Designing a minibinder for a head-tail joining protein

The target is a head-tail joining protein from Lactobacillaceae: MKNYSIARLNKVAEIGKTVNHRTGAGINISTFEPTGTLFYGSYNRTVTQTYQITGTDLEDTIAIVVRHTDALDDSMMIKLNSALYTIKSIAYDDDPNAFDIVTLKKTTKGA

The starting binder has 64 residues: QPFIFLFNPKSKYWKEDFEHGMRVIFRLVPGMKVDYDELYNQLIRQGFSKKKAKEAIDIVKSLQ

Modelled complex:
């Protein structure tokens, strides 16, 4: 993303993986195990972009911006603002030093 | 496990990103004490060269 400033990466989020385990009652549960912390900023969707996702599976998603890192992939989860999110997509730029756009969907089980 | 703030040692902007990131951390946690040896080791584990990791520690010291 060419027009994003490093100064806007002023928030922090934990990235990590889910770990499945069995409770004493024999129920399988998943827990979030953080592996690192990233700096992020908000991605402001245009009015047109907002209309395009209305009524789709993206309607309830948010977008954030991060500096590209090999430590993050779309199999991981992100915790920010005391909520747990799955990664719907990561939009990479052609420049390997650019900022990436990460589309997040809040988990219903983490709420 | 200590906090692991992730930086990209392969980026040509690594120094700007690191200085900015540390300024954010210090704003979020005023009066934070930094364990320089632990931070150095974390940077090495992330793929920073010894030279870059030492430069990063010097940046942190200059910000405090």

The site centres on target strands carrying Val12, Thr37 and Phe39. Beside them lie Ile6 and Ala7 in a helix, and a polar patch of Arg67, Asp70 and Asn97. The binder covers this surface with its opening loop and first helix.

Every structure and binding effect here is computed rather than measured. Each variant is compared with the template, the best design so far.

Versus the template, F5L+H20M+V24M is predicted to bind far more weakly. Binder Phe5 and Val24 originally rest against target Phe39, while binder His20 hydrogen-bonds to the backbone of target Ile6 and Leu9. Methionine is a poor substitute for that donor, but no reliable complex emerges to show which edit matters.

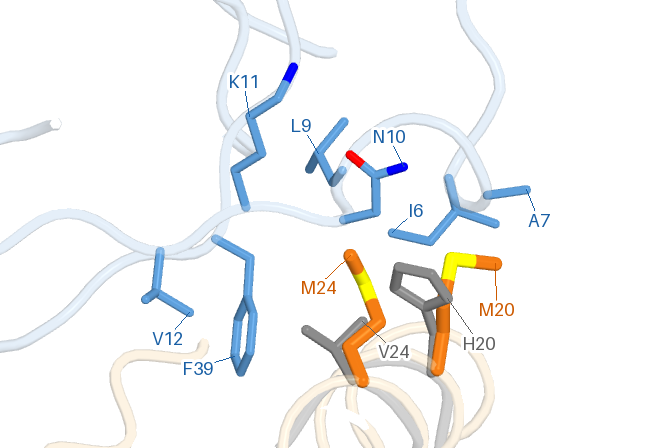
V24M and H20M overlaid on the template pose near target Ile6, Leu9 and Phe39, with old side chains gray, new ones orange and target residues blue. The close-ups each come from a single predicted structure, whose polar contacts are dashed; only those that persist from model to model count as bonds in the text.

In I4Q+F5P+H20F, the binder's predicted hold is far weaker, with no dependable placement. In the template, binder Ile4 pairs backbone to backbone with target Thr37. A neighbouring proline could distort that pairing, and phenylalanine cannot make the hydrogen bonds of binder His20.

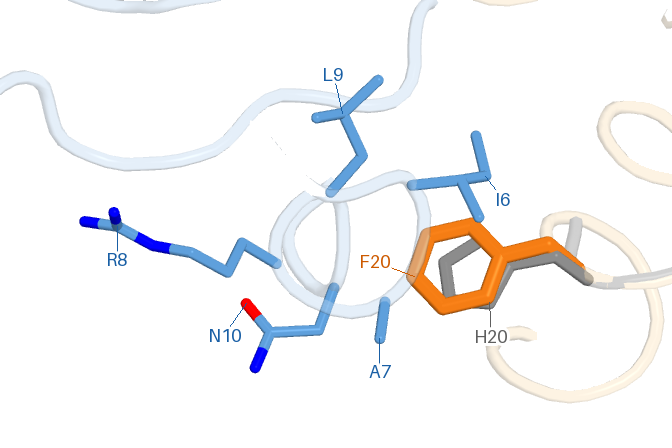
H20F overlaid on the template pose near target Ile6, Ala7 and Leu9.

With I4M+K10R+H20N, binding is expected to be badly compromised. Arginine could in principle keep binder Lys10's salt bridge to target Asp70, and asparagine can donate hydrogen bonds as histidine does. Yet the variant finds no convincing position, and the old contacts do not explain why.

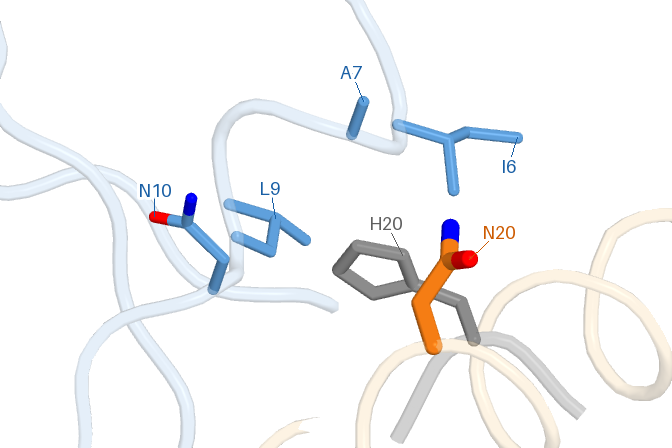
H20N near target Ile6, Ala7 and Leu9.

The complex bearing K12Y is predicted to be far looser, and its geometry is uncertain. Binder Lys12 bonds to target Asn97 through its backbone, which tyrosine also has. The cost may therefore lie in the lost charge or in a bulky ring reshaping the loop.

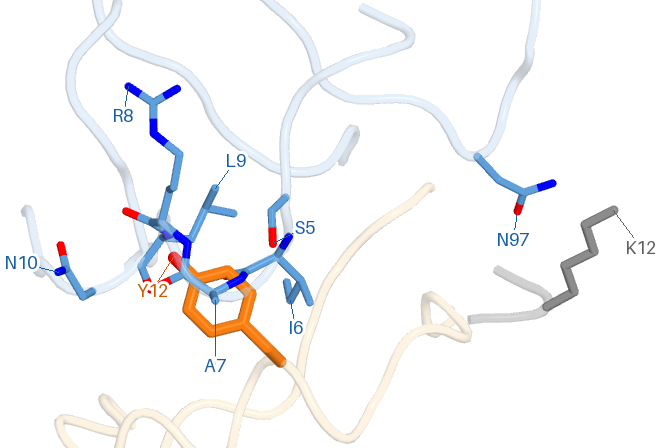
K12Y overlaid on the template pose near target Ile6 and Asn97.

Variant F7I+D17G+V24M shows greatly diminished binding in the prediction, with no settled arrangement. It removes binder Phe7's ring from target Phe39 and binder Asp17's salt bridge to target Arg67. Glycine also tends to destabilize helices, so several causes are plausible.

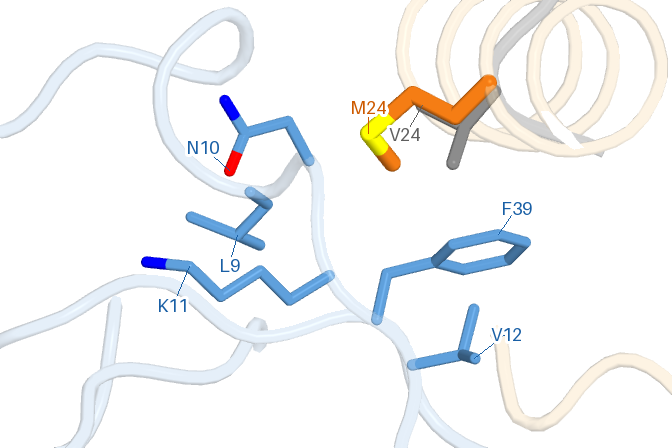
V24M overlaid on the template pose near target Asn10, Val12 and Phe39.

Carrying L6E+K12S+L28I, the binder is expected to fall far behind the template and cannot be placed reliably. Binder Leu6 normally nestles against target Ile15, Gly36 and Leu38, a nonpolar spot likely to resist a charge. The other edits may disturb contacts with target Asn97 and Val12.

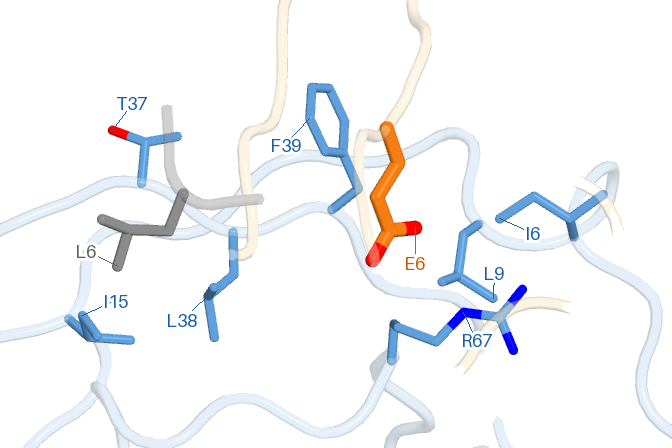
L6E overlaid on the template pose near target Ile15, Thr37 and Leu38.

Against the template, I4T+F5Q+I25F is computed to be much the weaker binder. Binder Phe5 and Ile25 both lean on target Phe39. Making one polar and the other bulkier may spoil that cluster, though the new contacts are too uncertain to read.

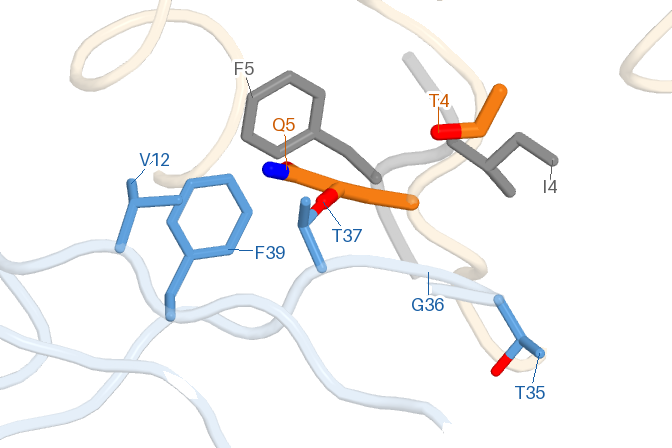
F5Q and I4T near target Thr37 and Phe39.

In F5Y+F7I+I25L, the modelled grip is far weaker, and no clear binding mode remains. Each edit looks mild, but all three alter side chains touching target Phe39. This suggests that the cluster depends on shape as well as hydrophobicity.

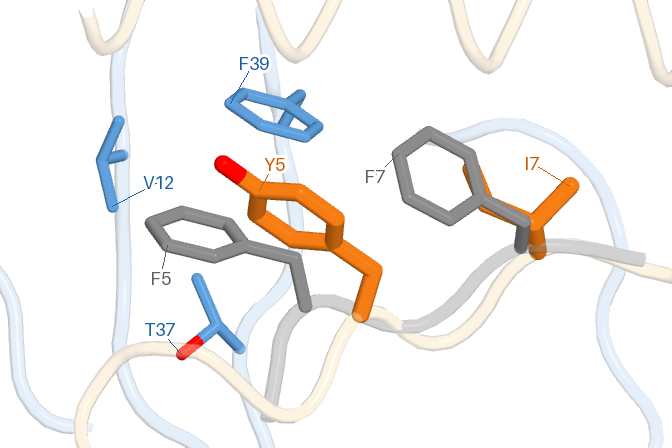
F5Y and F7I near target Val12, Thr37 and Phe39.

Making S11H+K12N+H20L is predicted to impair binding severely and leaves the binder's position unresolved. Binder Ser11 and Lys12 both hydrogen-bond to target Asn97, and leucine lacks the donor of binder His20. Two polar attachments may be disrupted together.

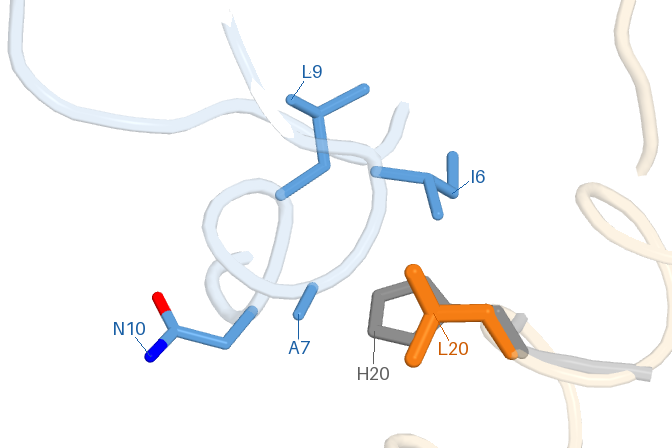
H20L overlaid on the template pose near target Ile6 and Leu9.

The complex bearing F3P is predicted to be tighter. Binder Phe3 has no steady target contact, and its proline replacement only grazes target Thr37. So small a contact hardly explains the gain, but proline may stiffen the loop just before its backbone pairing. This variant becomes the template.

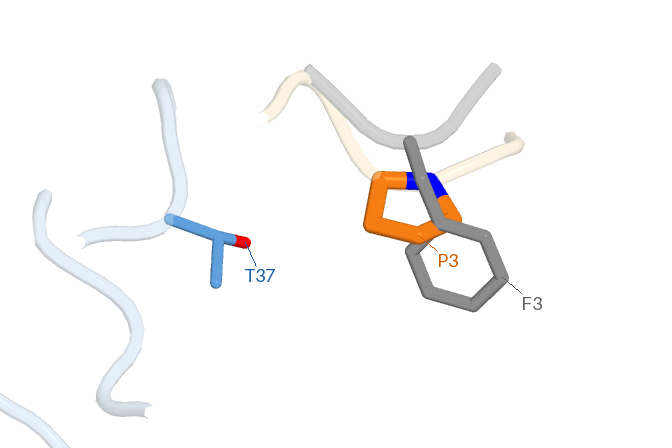
F3P beside target Thr37.

Variant I4V+I25Y+M32Y shows enhanced binding in the prediction. Binder Val4 keeps the backbone bond to target Thr37, binder Tyr25 stays against target Phe39, and binder position 32 still makes no steady contact. Binder Leu6 trades target Leu38 for packing against Thr37 and Ala71, and binder Asn8 settles against target His68. The loop may be better seated, although no single edit can be credited. All three are carried forward.

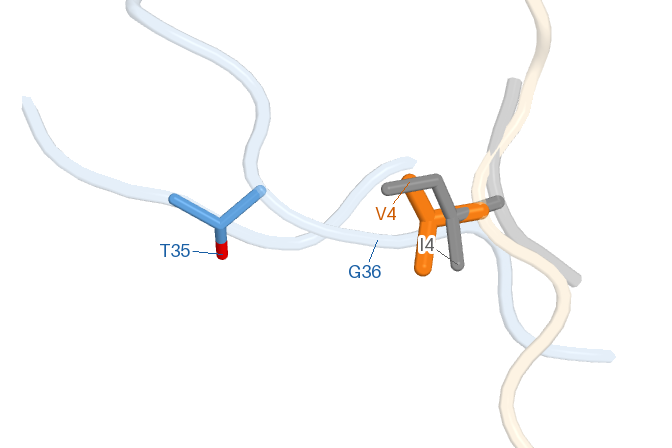
I4V near target Thr35 and Gly36.

With V4S+S11Y+Y25M included, the binder is expected to underperform the template. Binder Ser4 adds a backbone bond to target Thr35, and binder Met25 reaches target Val12. Binder Tyr11 exchanges serine's hydrogen bond to target Asn97 for one to Arg67, lying against both and against target Ile6. However, binder Lys10 loses its salt bridge to target Asp70, and binder Asn8 loses contacts with target His68 and Pro96. Those losses may outweigh the additions.

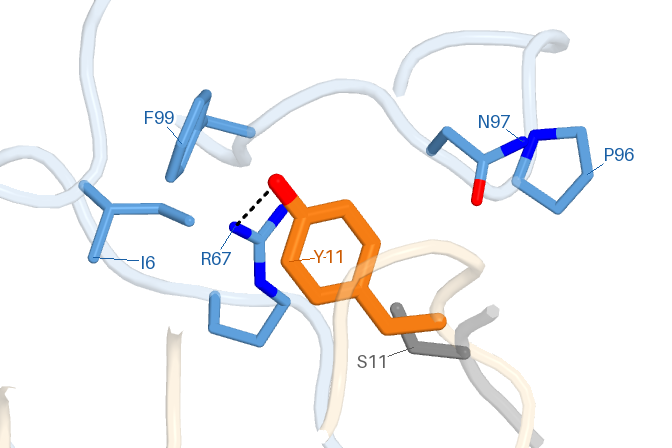
S11Y among target Ile6, Arg67 and Asn97.

Compared with the template, H20N+E38I+V60A is predicted to bind far more weakly, with no trustworthy complex. Of the binder residues replaced, only His20 steadily touches the target. Glu38 and Val60 sit in the binder's second and third helices, where edits might affect the fold, but the contacts cannot settle the cause.

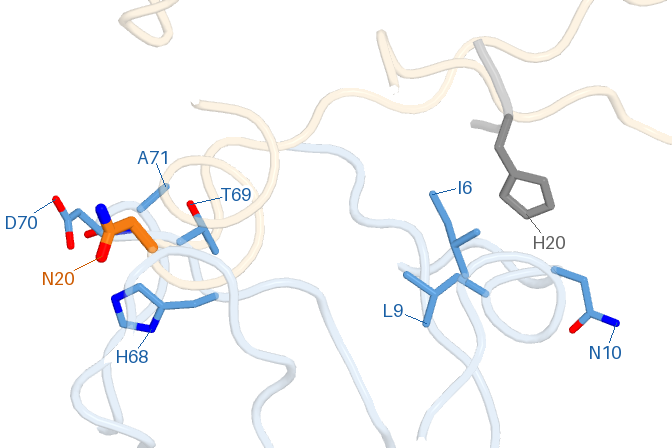
H20N overlaid on the template pose, with target Ile6, Leu9 and His68.

In H20N+V29F+K52E, the binder's predicted hold is stronger. Binder Asn20 keeps histidine's hydrogen bonds to the backbone of target Ile6 and Leu9, with less packing, while the other edited positions make no steady contact. Binder Lys10 gains target Pro96, binder Tyr25 gains target Val12, and binder Asp17 leaves target Ile6. Since H20N also appears in two much poorer variants, its effect seems to depend on the accompanying edits. All three edits enter the template.

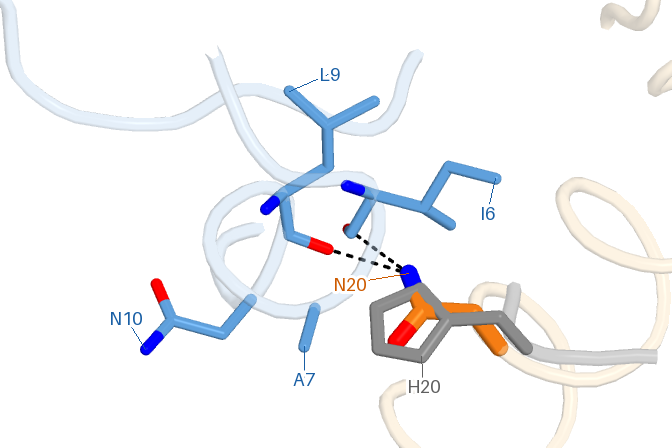
H20N beside target Ile6, Ala7 and Leu9.

Making E19K is expected to leave binding about the same. Binder position 19, in the first helix, has no steady target contact with either charge, which probably explains its indifference. The edit is not kept.

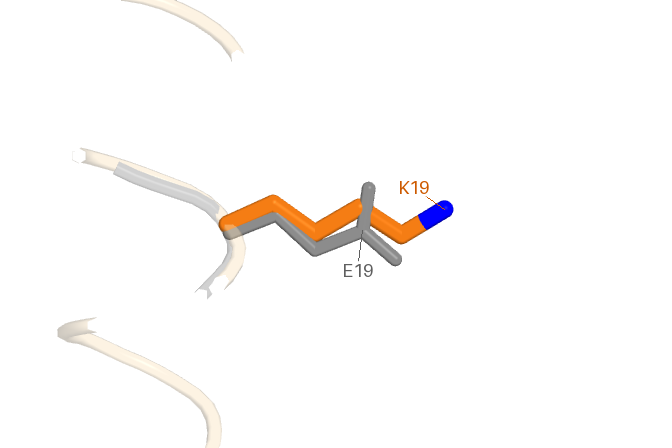
E19K, with no target residue close enough to draw.

The complex bearing L6I+Y25F+V60A is predicted to be about as tight as the template's. Binder Ile6 keeps the backbone bond to target Thr37 and exchanges target Ile15 for Leu38 and Thr69. Binder Phe25 retains target Phe39 but loses Val12, while binder Arg27 gains a bond to the backbone of target Asn10. These changes appear to balance, and the template stays.

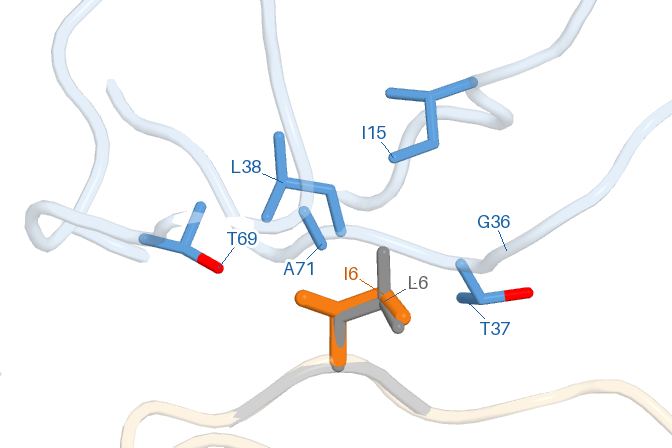
L6I among target Ile15, Leu38, Thr69 and Ala71.

Variant L6Q+E16M+F29L shows sharply diminished binding in the prediction, and its placement is unreliable. Binder Glu16 only brushes target Ile6, and binder Phe29 has no steady contact. Suspicion falls on putting polar glutamine where binder Leu6 meets target Ile15 and Ala71, echoing L6E, though neither edit is tested alone.

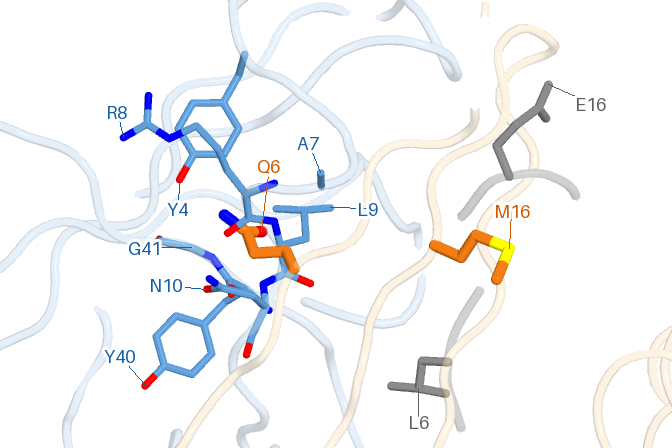
L6Q and E16M overlaid on the template pose, with target Ala7, Leu9 and Tyr40.

The best design carries F3P+I4V+H20N+I25Y+V29F+M32Y+K52E. It has a confidently modelled interface and is predicted to bind far better than the starting design.

Its sequence is: QPPVFLFNPKSKYWKEDFENGMRVYFRLFPGYKVDYDELYNQLIRQGFSKKEAKEAIDIVKSLQ

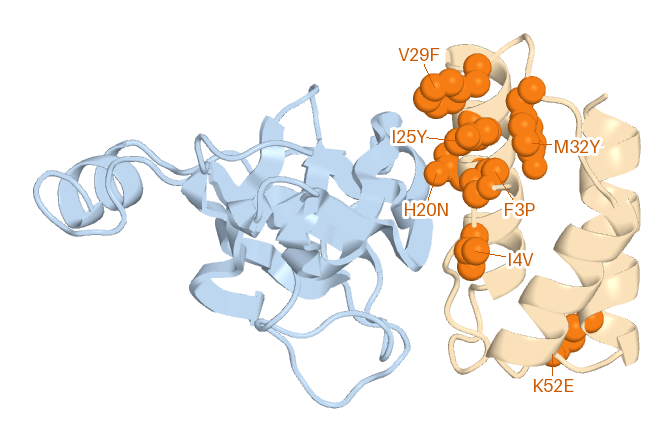
The final complex, with the target pale blue, the binder pale orange and side chains changed from the start as orange spheres.

The predictions favor a binder whose backbone at positions 4 and 6 pairs with target Thr37, preceded by proline at 3, the only gain traced to a single edit. Binder position 6 suits a branched hydrophobic side chain, leucine or isoleucine. Target Phe39 is best served by binder Phe5, Phe7, Val24 and an aromatic residue at 25, with binder Leu28 covering target Val12.

Around that core, the favored design keeps its polar attachments. Binder Lys10 and Asp17 form salt bridges with target Asp70 and Arg67, and binder Ser11 and Lys12 hold target Asn97. Binder Asn8 bonds to the backbone of target His68 and Pro96, while asparagine or histidine at binder position 20 serves the backbone of target Ile6 and Leu9.

On the binder, the predictions argue against tyrosine at 12. Less directly, because those edits come in groups, they also disfavor polar residues at 6, nonpolar residues at 20, losing either salt bridge, and reshaping several side chains around target Phe39 at once.